# Substitutions in a minibinder against tRNA-(guanine-N1)-methyltransferase

The target was tRNA-(guanine-N1)-methyltransferase from Desulfitibacter, or possibly one domain of it.

Target sequence: MKVTDEKSLVEKVPFRAKIDGEPIIIIKVEDELFALHNQCPHLGCALHKGELEGYFLKCPCHDWIFDIRTGEFIDATEIKLPLYQTKIEEGTVYIFKEGRVD

Starting binder sequence: PPLSEMSEAQLIRKIRILLQSAADLDRWLEEVLAAAGSMSPAELRRKRMEYRVMRALIDRILRNTRRALRRARRRRAAQ

Backbone model:
């Protein structure tokens, strides 16, 4: 699924998008892209408004912290944000539901 | 960082935020129950299960954080 041009992605700045009506964010860190659901599993708070430090995204509502590489909530790793696979092709960013492509 | 590496002040702040997380989740459940007449039984069951799972999770993190705070206070007192 086409999401945006790669030029729109700024290092460590969440980019908001929607895929099939689902709110997502795309984050660029050290030339790698991470795509995640844009709702905290606690009460649905928007994660793009949170602070990013390294690979750790802090929800602004109750300070829940997620590792964007795995989607895991750091205080209880059984809680995970859905992740999306990403691909850059000819300067265009694509995302895919389910699983990670290596 | 791991709870064992957090300062007493960080642990106290985390406890305060965890208590707010629980209170907000309890308020959310109250709203769900007030709107139960407009939900299918299956939807209501799903939301109640979501509450039970999430509340238990917050309580567990809260217990662990309080334990970490007690440990940090004991270390300071032993100096």
């Amino acid at each position: 699924m086409k999401v945006t041009d790669e030029k729109s992605l700024v290092e460590k700045v969440p980019f908001r998008a929607k895929i099939d009506g689902e709110p997502i964010i795309i984050i660029k860190v050290e030339d790698e892209l991470f795509a995640l659901h844009n709702q905290c599993p606690h009460l649905g708070c928007a994660l793009h408004k949170g602070e990013l430090e390294g690979y750790f995204l802090k929800c602004p509502c109750h300070d829940w912290i997620f590792d964007i590489r795995t989607g895991e909530f750091i205080d209880a790793t059984e809680i995970k944000l859905p992740l999306y696979q990403t691909k850059i092709e000819e300067g265009t960013v694509y995302i895919f539901k389910e699983g990670r492509v290596d | 960082p791991p709870l064992s590496e957090m300062s007493e002040a960080q642990l106290i702040r985390k406890i305060r935020i965890l208590l707010q997380s629980a209170a907000d989740l309890d308020r959310w459940l109250e709203e769900v129950l007030a709107a139960a007449g407009s939900m299918s039984p299956a939807e209501l069951r799903r939301k109640r299960m979501e509450y039970r799972v999430m509340r238990a999770l917050i309580d567990r993190i809260l217990r662990n954080t309080r334990r970490a705070l007690r440990r940090a206070r004991r270390r300071r007192a032993a100096q």

All structures and binding outcomes were computational predictions, not measurements.

## Round 1

With leucine in place of Gln20, asparagine in place of Leu25 and tyrosine in place of Met54, the binder ranked far worse than the starting design, which remained the template (the best design so far). No reliable binding mode emerged. Leu25 in helix 1 had rested against the target's Leu43, and Met54 in helix 2 against its His42 and Trp64. Polar asparagine and bulky tyrosine may have suited these surfaces poorly.

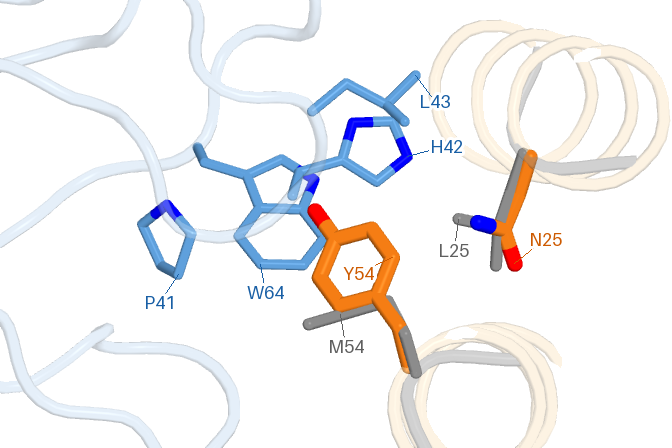
Tyr54 and Asn25 overlaid on the earlier pose near target Pro41, His42, Leu43 and Trp64, with old side chains gray, new ones orange and target residues blue. In every panel, a dashed line is a polar contact in that particular model; the text follows the consensus of the predictions, so the two can differ.

## Round 2

Leucine in place of Met54 and methionine in place of Ile58 ranked far worse. Met58 kept contact with the target's Trp64 and reached its His42, but Leu54 only grazed the rings that Met54 had lain against. Flexible, unbranched methionine may fit position 54 more closely.

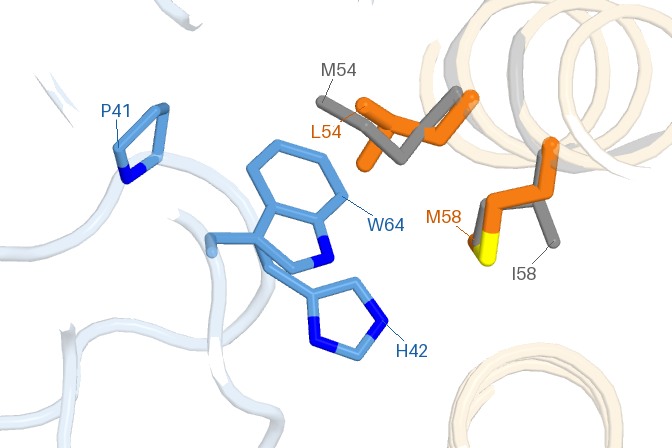
Leu54 and Met58 with target Pro41, His42 and Trp64.

## Round 3

Valine in place of Ile17, arginine in place of Ser38 and glutamine in place of Val53 left the ranking essentially unchanged and were not kept. Val17 met the target's His62 and Asp63 as isoleucine had, while positions 38 and 53 made no lasting contact before or after.

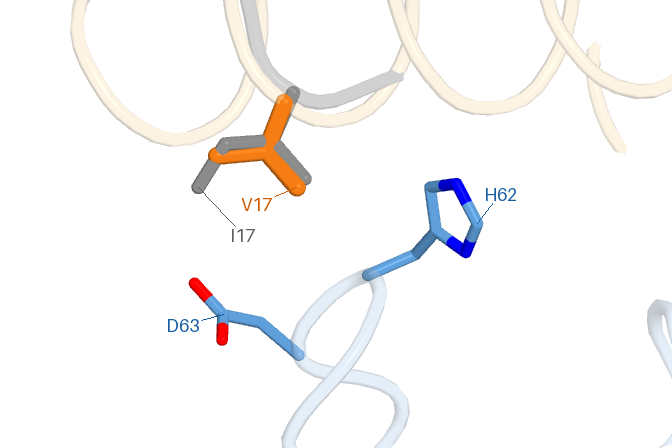
Val17 with target His62 and Asp63.

## Round 4

A variant with valine in place of Leu57 and alanine in place of Ile61 ranked worse. Both helix 2 side chains shrank, position 57 losing the target's Trp64 and position 61 its Phe73. New contacts from the binder's Gln20 and Ser21 apparently did not make up for the thinner hydrophobic cover.

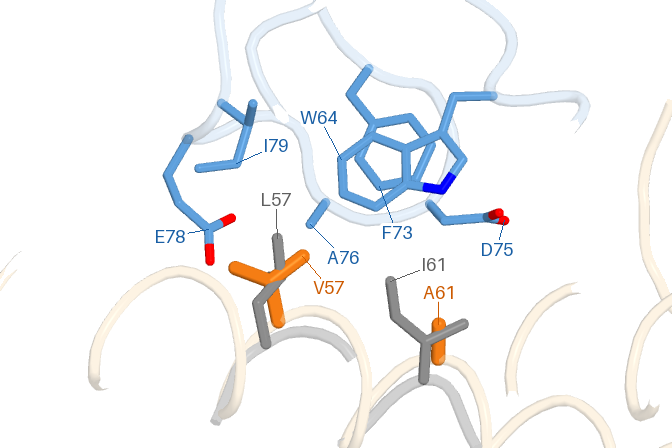
Val57 and Ala61 with target Trp64, Phe73, Asp75, Ala76, Glu78 and Ile79.

## Round 5

Tyrosine in place of Leu25, together with phenylalanine in place of Leu57, ranked far worse. The complex could not be modelled reliably. Leu57 had sat among the target's Trp64, Phe73, Ala76 and Ile79, where a rigid ring may have been too large, although Tyr25 could equally have been responsible.

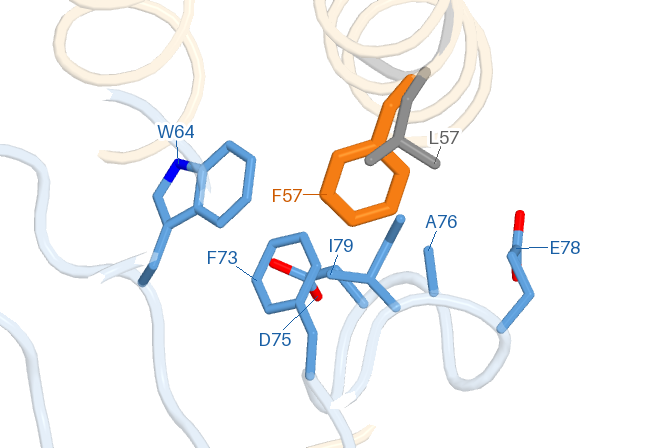
Phe57 overlaid on the earlier pose near target Trp64, Phe73, Asp75, Ala76, Glu78 and Ile79.

## Round 6

The binder ranked far worse with glutamine in place of Arg13, phenylalanine in place of Leu57 and lysine in place of Arg60. Its placement was again uncertain. Arg13 and Arg60 had formed salt bridges with the target's Asp63 and Glu78, respectively, so disturbed charge pairing may have added to any crowding by Phe57.

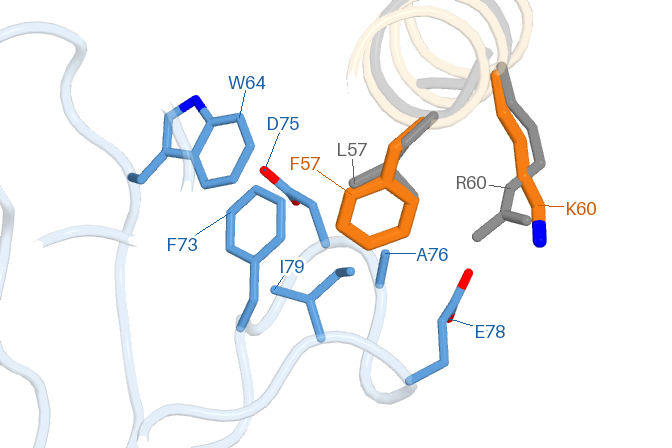
Phe57 and Lys60 overlaid on the earlier pose near target Trp64, Phe73, Asp75, Ala76, Glu78 and Ile79.

## Round 7

Tryptophan in place of both Met54 and Leu57, with histidine in place of Arg60, ranked far worse. No dependable complex was predicted. The indole rings probably crowded the surface around the target's Trp64, and mostly neutral histidine would be a poor substitute in the salt bridge to its Glu78.

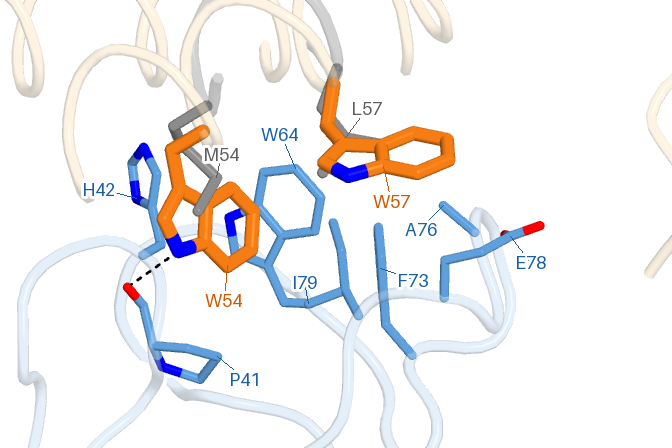
Trp57 and Trp54 with target Pro41, His42, Trp64, Phe73, Ala76, Glu78 and Ile79.

## Round 8

Combining serine in place of Asp24, isoleucine in place of Leu25 and glutamate in place of Leu57 ranked far worse. The binding geometry was unresolved. Asp24 had hydrogen-bonded to the target's His62, which shorter serine might not reach. Glu57 would have brought a negative charge onto a hydrophobic patch flanked by acidic target residues.

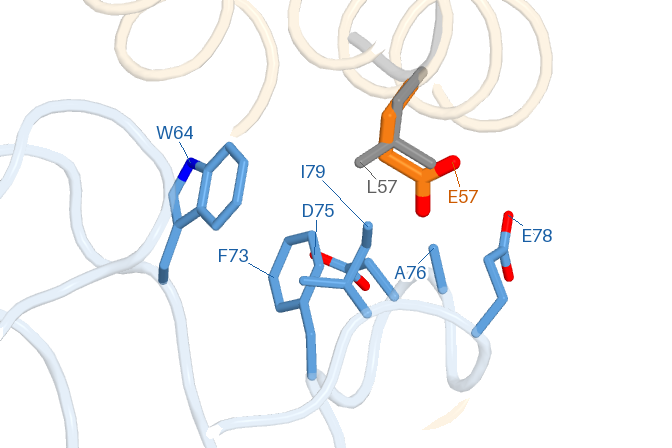
Glu57 overlaid on the earlier pose near target Trp64, Phe73, Asp75, Ala76, Glu78 and Ile79.

## Round 9

Isoleucine in place of Leu57 and histidine in place of Thr65 ranked better, and this variant became the template. Ile57 lay against the target's Glu78 and Ile79, giving up Trp64, Phe73 and Ala76, while His65 brushed its Asp75. The binder's Gln20, Ser21 and Met54 gained contacts with the target's His62, Trp64 and Ile79, respectively. The helices may have settled more favorably, but neither substitution was tested alone.

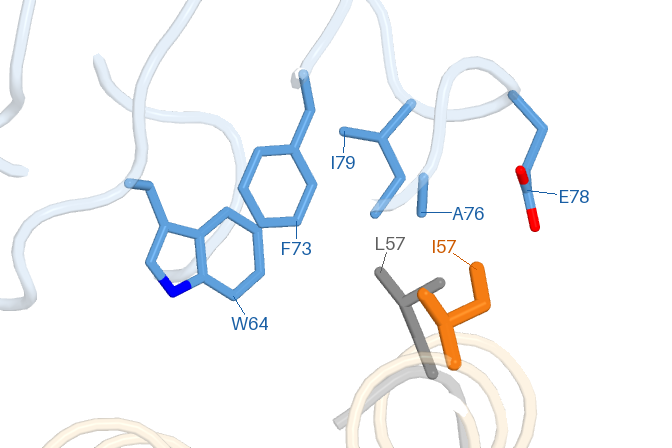
Ile57 with target Trp64, Phe73, Ala76, Glu78 and Ile79.

## Round 10

With methionine in place of Lys14, lysine in place of Ile57 and threonine in place of Ile61, the design ranked far worse than the new template. No convincing orientation was found. Met14 could not keep the salt bridge to the target's Asp75, and the other substitutions put polar groups where isoleucines had covered its Ile79 and Phe73.

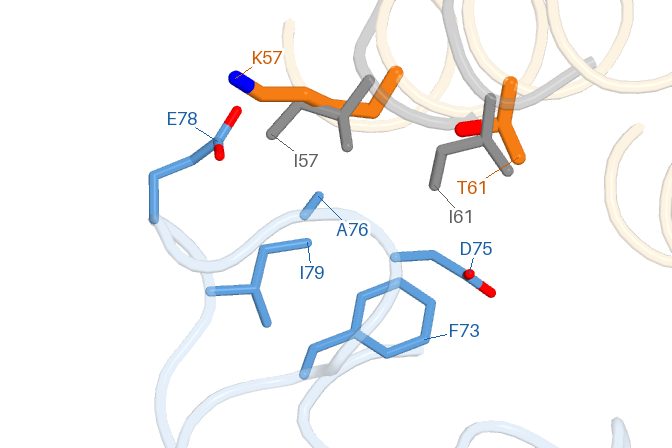
Lys57 and Thr61 overlaid on the earlier pose near target Phe73, Asp75, Ala76, Glu78 and Ile79.

## Round 11

Glutamate in place of Lys14 and phenylalanine in place of Leu25 ranked far worse. The prediction gave no trustworthy interface. Charge reversal may have turned attraction to the target's Asp75 into repulsion, and Phe25 added bulk where leucine had only skimmed its His42 and Leu43.

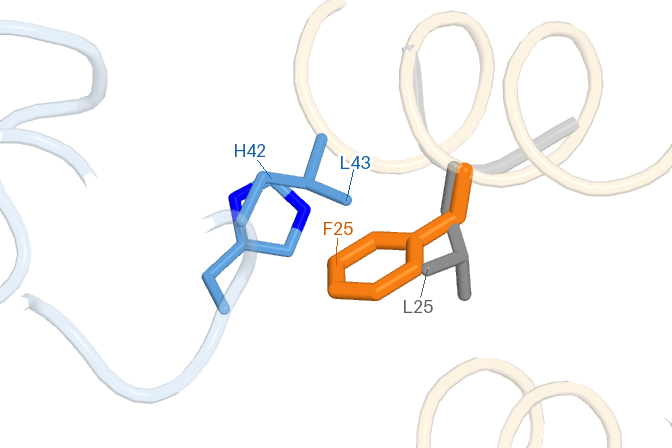
Phe25 overlaid on the earlier pose near target His42 and Leu43.

## Round 12

The design ranked better with alanine in place of Arg46, lysine in place of Glu50 and valine in place of Ile61, and all were carried forward. Lys50 in helix 2 hydrogen-bonded to the backbone of the target's His42, whereas glutamate had made no stable contact. Val61 kept the target's Asp75 but lost Phe73, and position 46 stayed off the interface. The new hydrogen bond was a plausible, though not isolated, source of the gain.

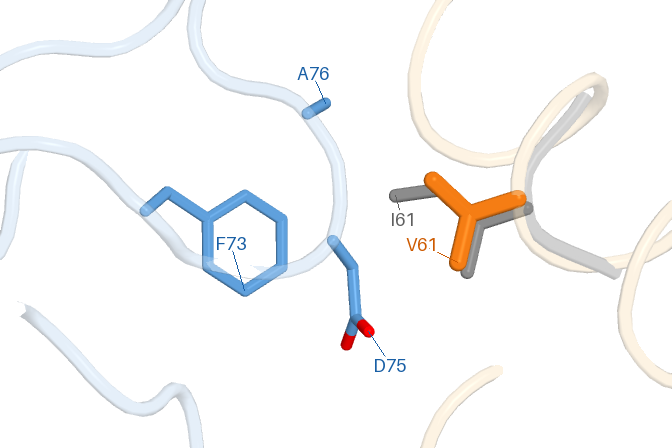
Val61 with target Phe73, Asp75 and Ala76.

## Round 13

Alanine in place of Lys14, lysine in place of Ile17 and phenylalanine in place of Val53 ranked about level with the template, which was retained. The salt bridge to the target's Asp75 disappeared. Lys17 lay along its His62 and Asp63 as isoleucine had, and Phe53 just reached its Glu78 and Ile79.

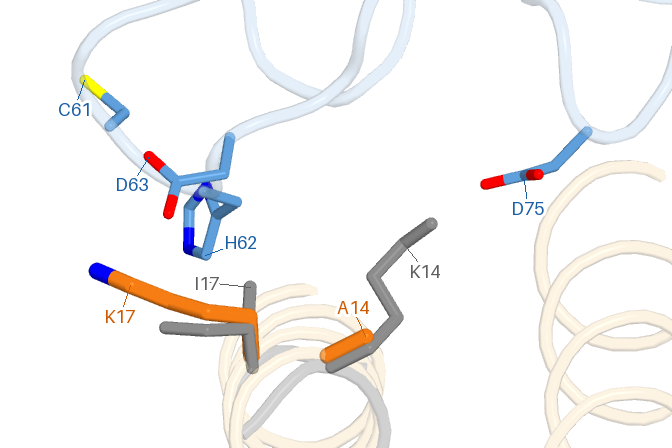
Lys17 and Ala14 with target Cys61, His62, Asp63 and Asp75.

## Round 14

Histidine in place of Pro1, isoleucine in place of Lys50 and alanine in place of Ile57 ranked worse. Position 1 lay outside the interface. Ile50 could not hydrogen-bond to the backbone of the target's His42, and Ala57 touched its Ile79 but no longer Glu78. Either loss could have accounted for the decline.

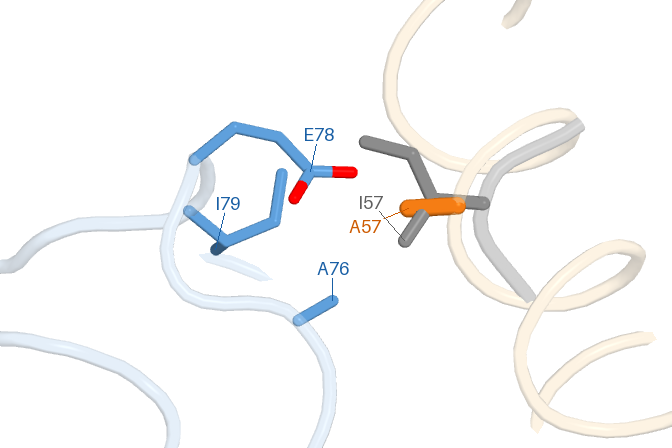
Ala57 with target Ala76, Glu78 and Ile79.

## Round 15

A variant carrying threonine in place of Ser21, arginine in place of Lys50 and valine in place of Ile57 ranked far worse. Arg50 still hydrogen-bonded to the target backbone, and Val57 traded the target's Glu78 for Phe73. Thr21 pressed against its His42, His62 and Trp64 but lost serine's hydrogen bond to Trp64. The added methyl group may have displaced helix 1, since the binder's Gln20 and Leu25 also lost contacts.

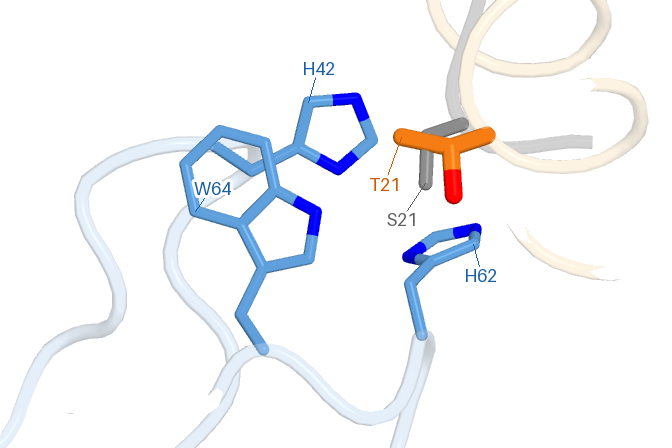
Thr21 with target His42, His62 and Trp64.

## Round 16

Lysine in place of Ile17 and phenylalanine in place of Val53 made no clear difference to the ranking and were not adopted. Lys17 kept the contacts with the target's His62 and Asp63, and Phe53 rested on its Glu78 and Ile79. This variant differed from that of round 13 only in retaining Lys14, suggesting that its salt bridge contributed little here.

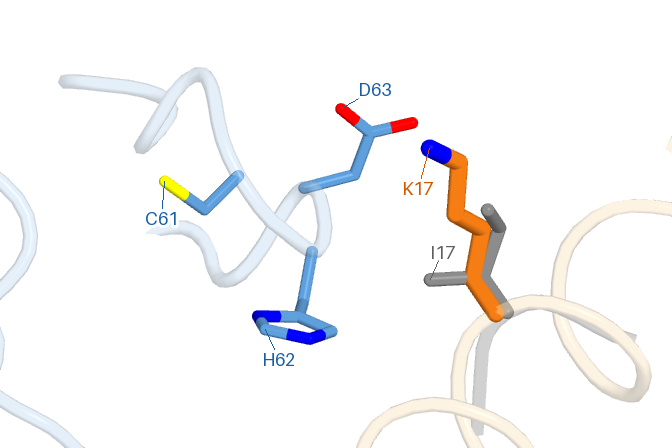
Lys17 with target Cys61, His62 and Asp63.

## Round 17

Valine in place of Pro1, threonine in place of Lys14 and proline in place of Ile58 ranked far worse. The binder could not be positioned with confidence. Because alanine had been tolerated at position 14, Pro58 was the likelier cause: it removed the isoleucine lying against the target's Trp64 and may have distorted helix 2.

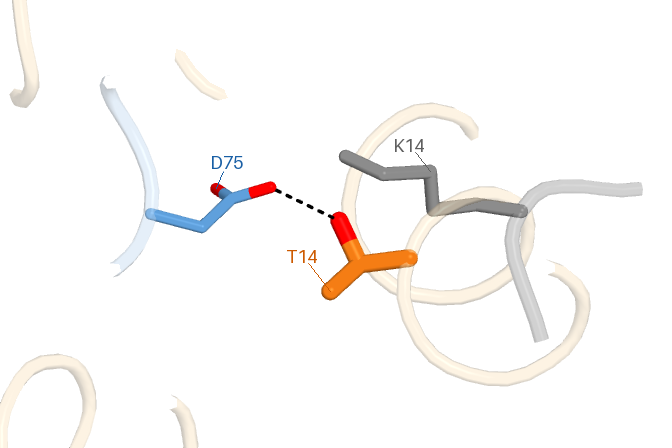
Thr14 overlaid on the earlier pose near target Asp75.

## Round 18

Lysine in place of Ile17, phenylalanine in place of Val53 and proline in place of Ala56 ranked better and were kept. Lys17 and Phe53 made the same contacts as in round 16, so the comparison pointed to Pro56, which had no persistent target contact. The contacts did not explain the gain, though a subtle bend in helix 2 was conceivable.

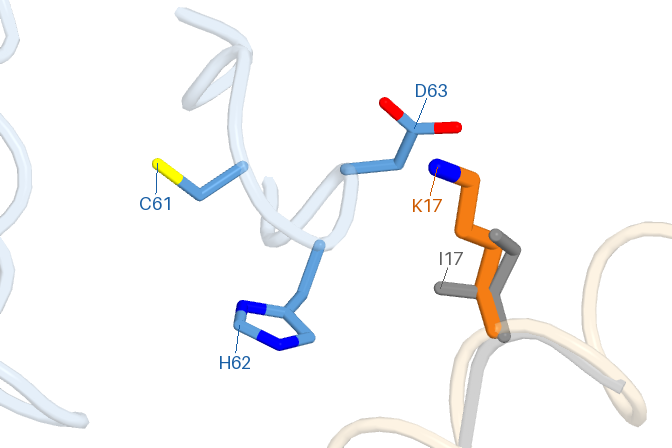
Lys17 with target Cys61, His62 and Asp63.

## Final design and target preferences

The round 18 variant was the best overall. It combined the substitutions from rounds 9, 12 and 18, had a confidently predicted interface and ranked far better than the starting design.

Final binder sequence: PPLSEMSEAQLIRKIRKLLQSAADLDRWLEEVLAAAGSMSPAELRAKRMKYRFMRPIIDRVLRNHRRALRRARRRRAAQ

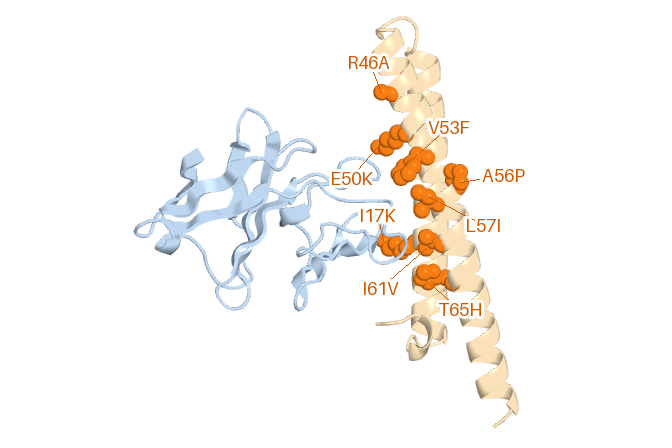
The final complex, with the target pale blue, the binder pale orange and side chains that differ from the start as orange spheres.

Most substitutions were made in groups, so the preferences at single positions remained inferences. On helix 1, the predictions favored a small hydrogen-bonding serine at position 21 beside the target's His42 and Trp64, Asp24 bonded to its His62, and Leu25 and Trp28 over its Leu43. Position 17 accepted isoleucine, valine or lysine.

On helix 2, they favored moderately sized hydrophobic side chains (Met54, Ile57 and Ile58) across the target's His42, Trp64 and Ile79, with valine or isoleucine at position 61. Around this core, they favored Lys50 donating hydrogen bonds to the target backbone at Pro41 and His42, and Arg60 paired with the target's Glu78. Phe53 was tolerated and accompanied a gain only alongside Pro56, while the salt bridge from Lys14 appeared dispensable.

The predictions disfavored variants with aromatic rings at binder positions 25, 54 or 57, a charged or undersized residue at 57, threonine at 21, glutamate at 14 or proline at 58.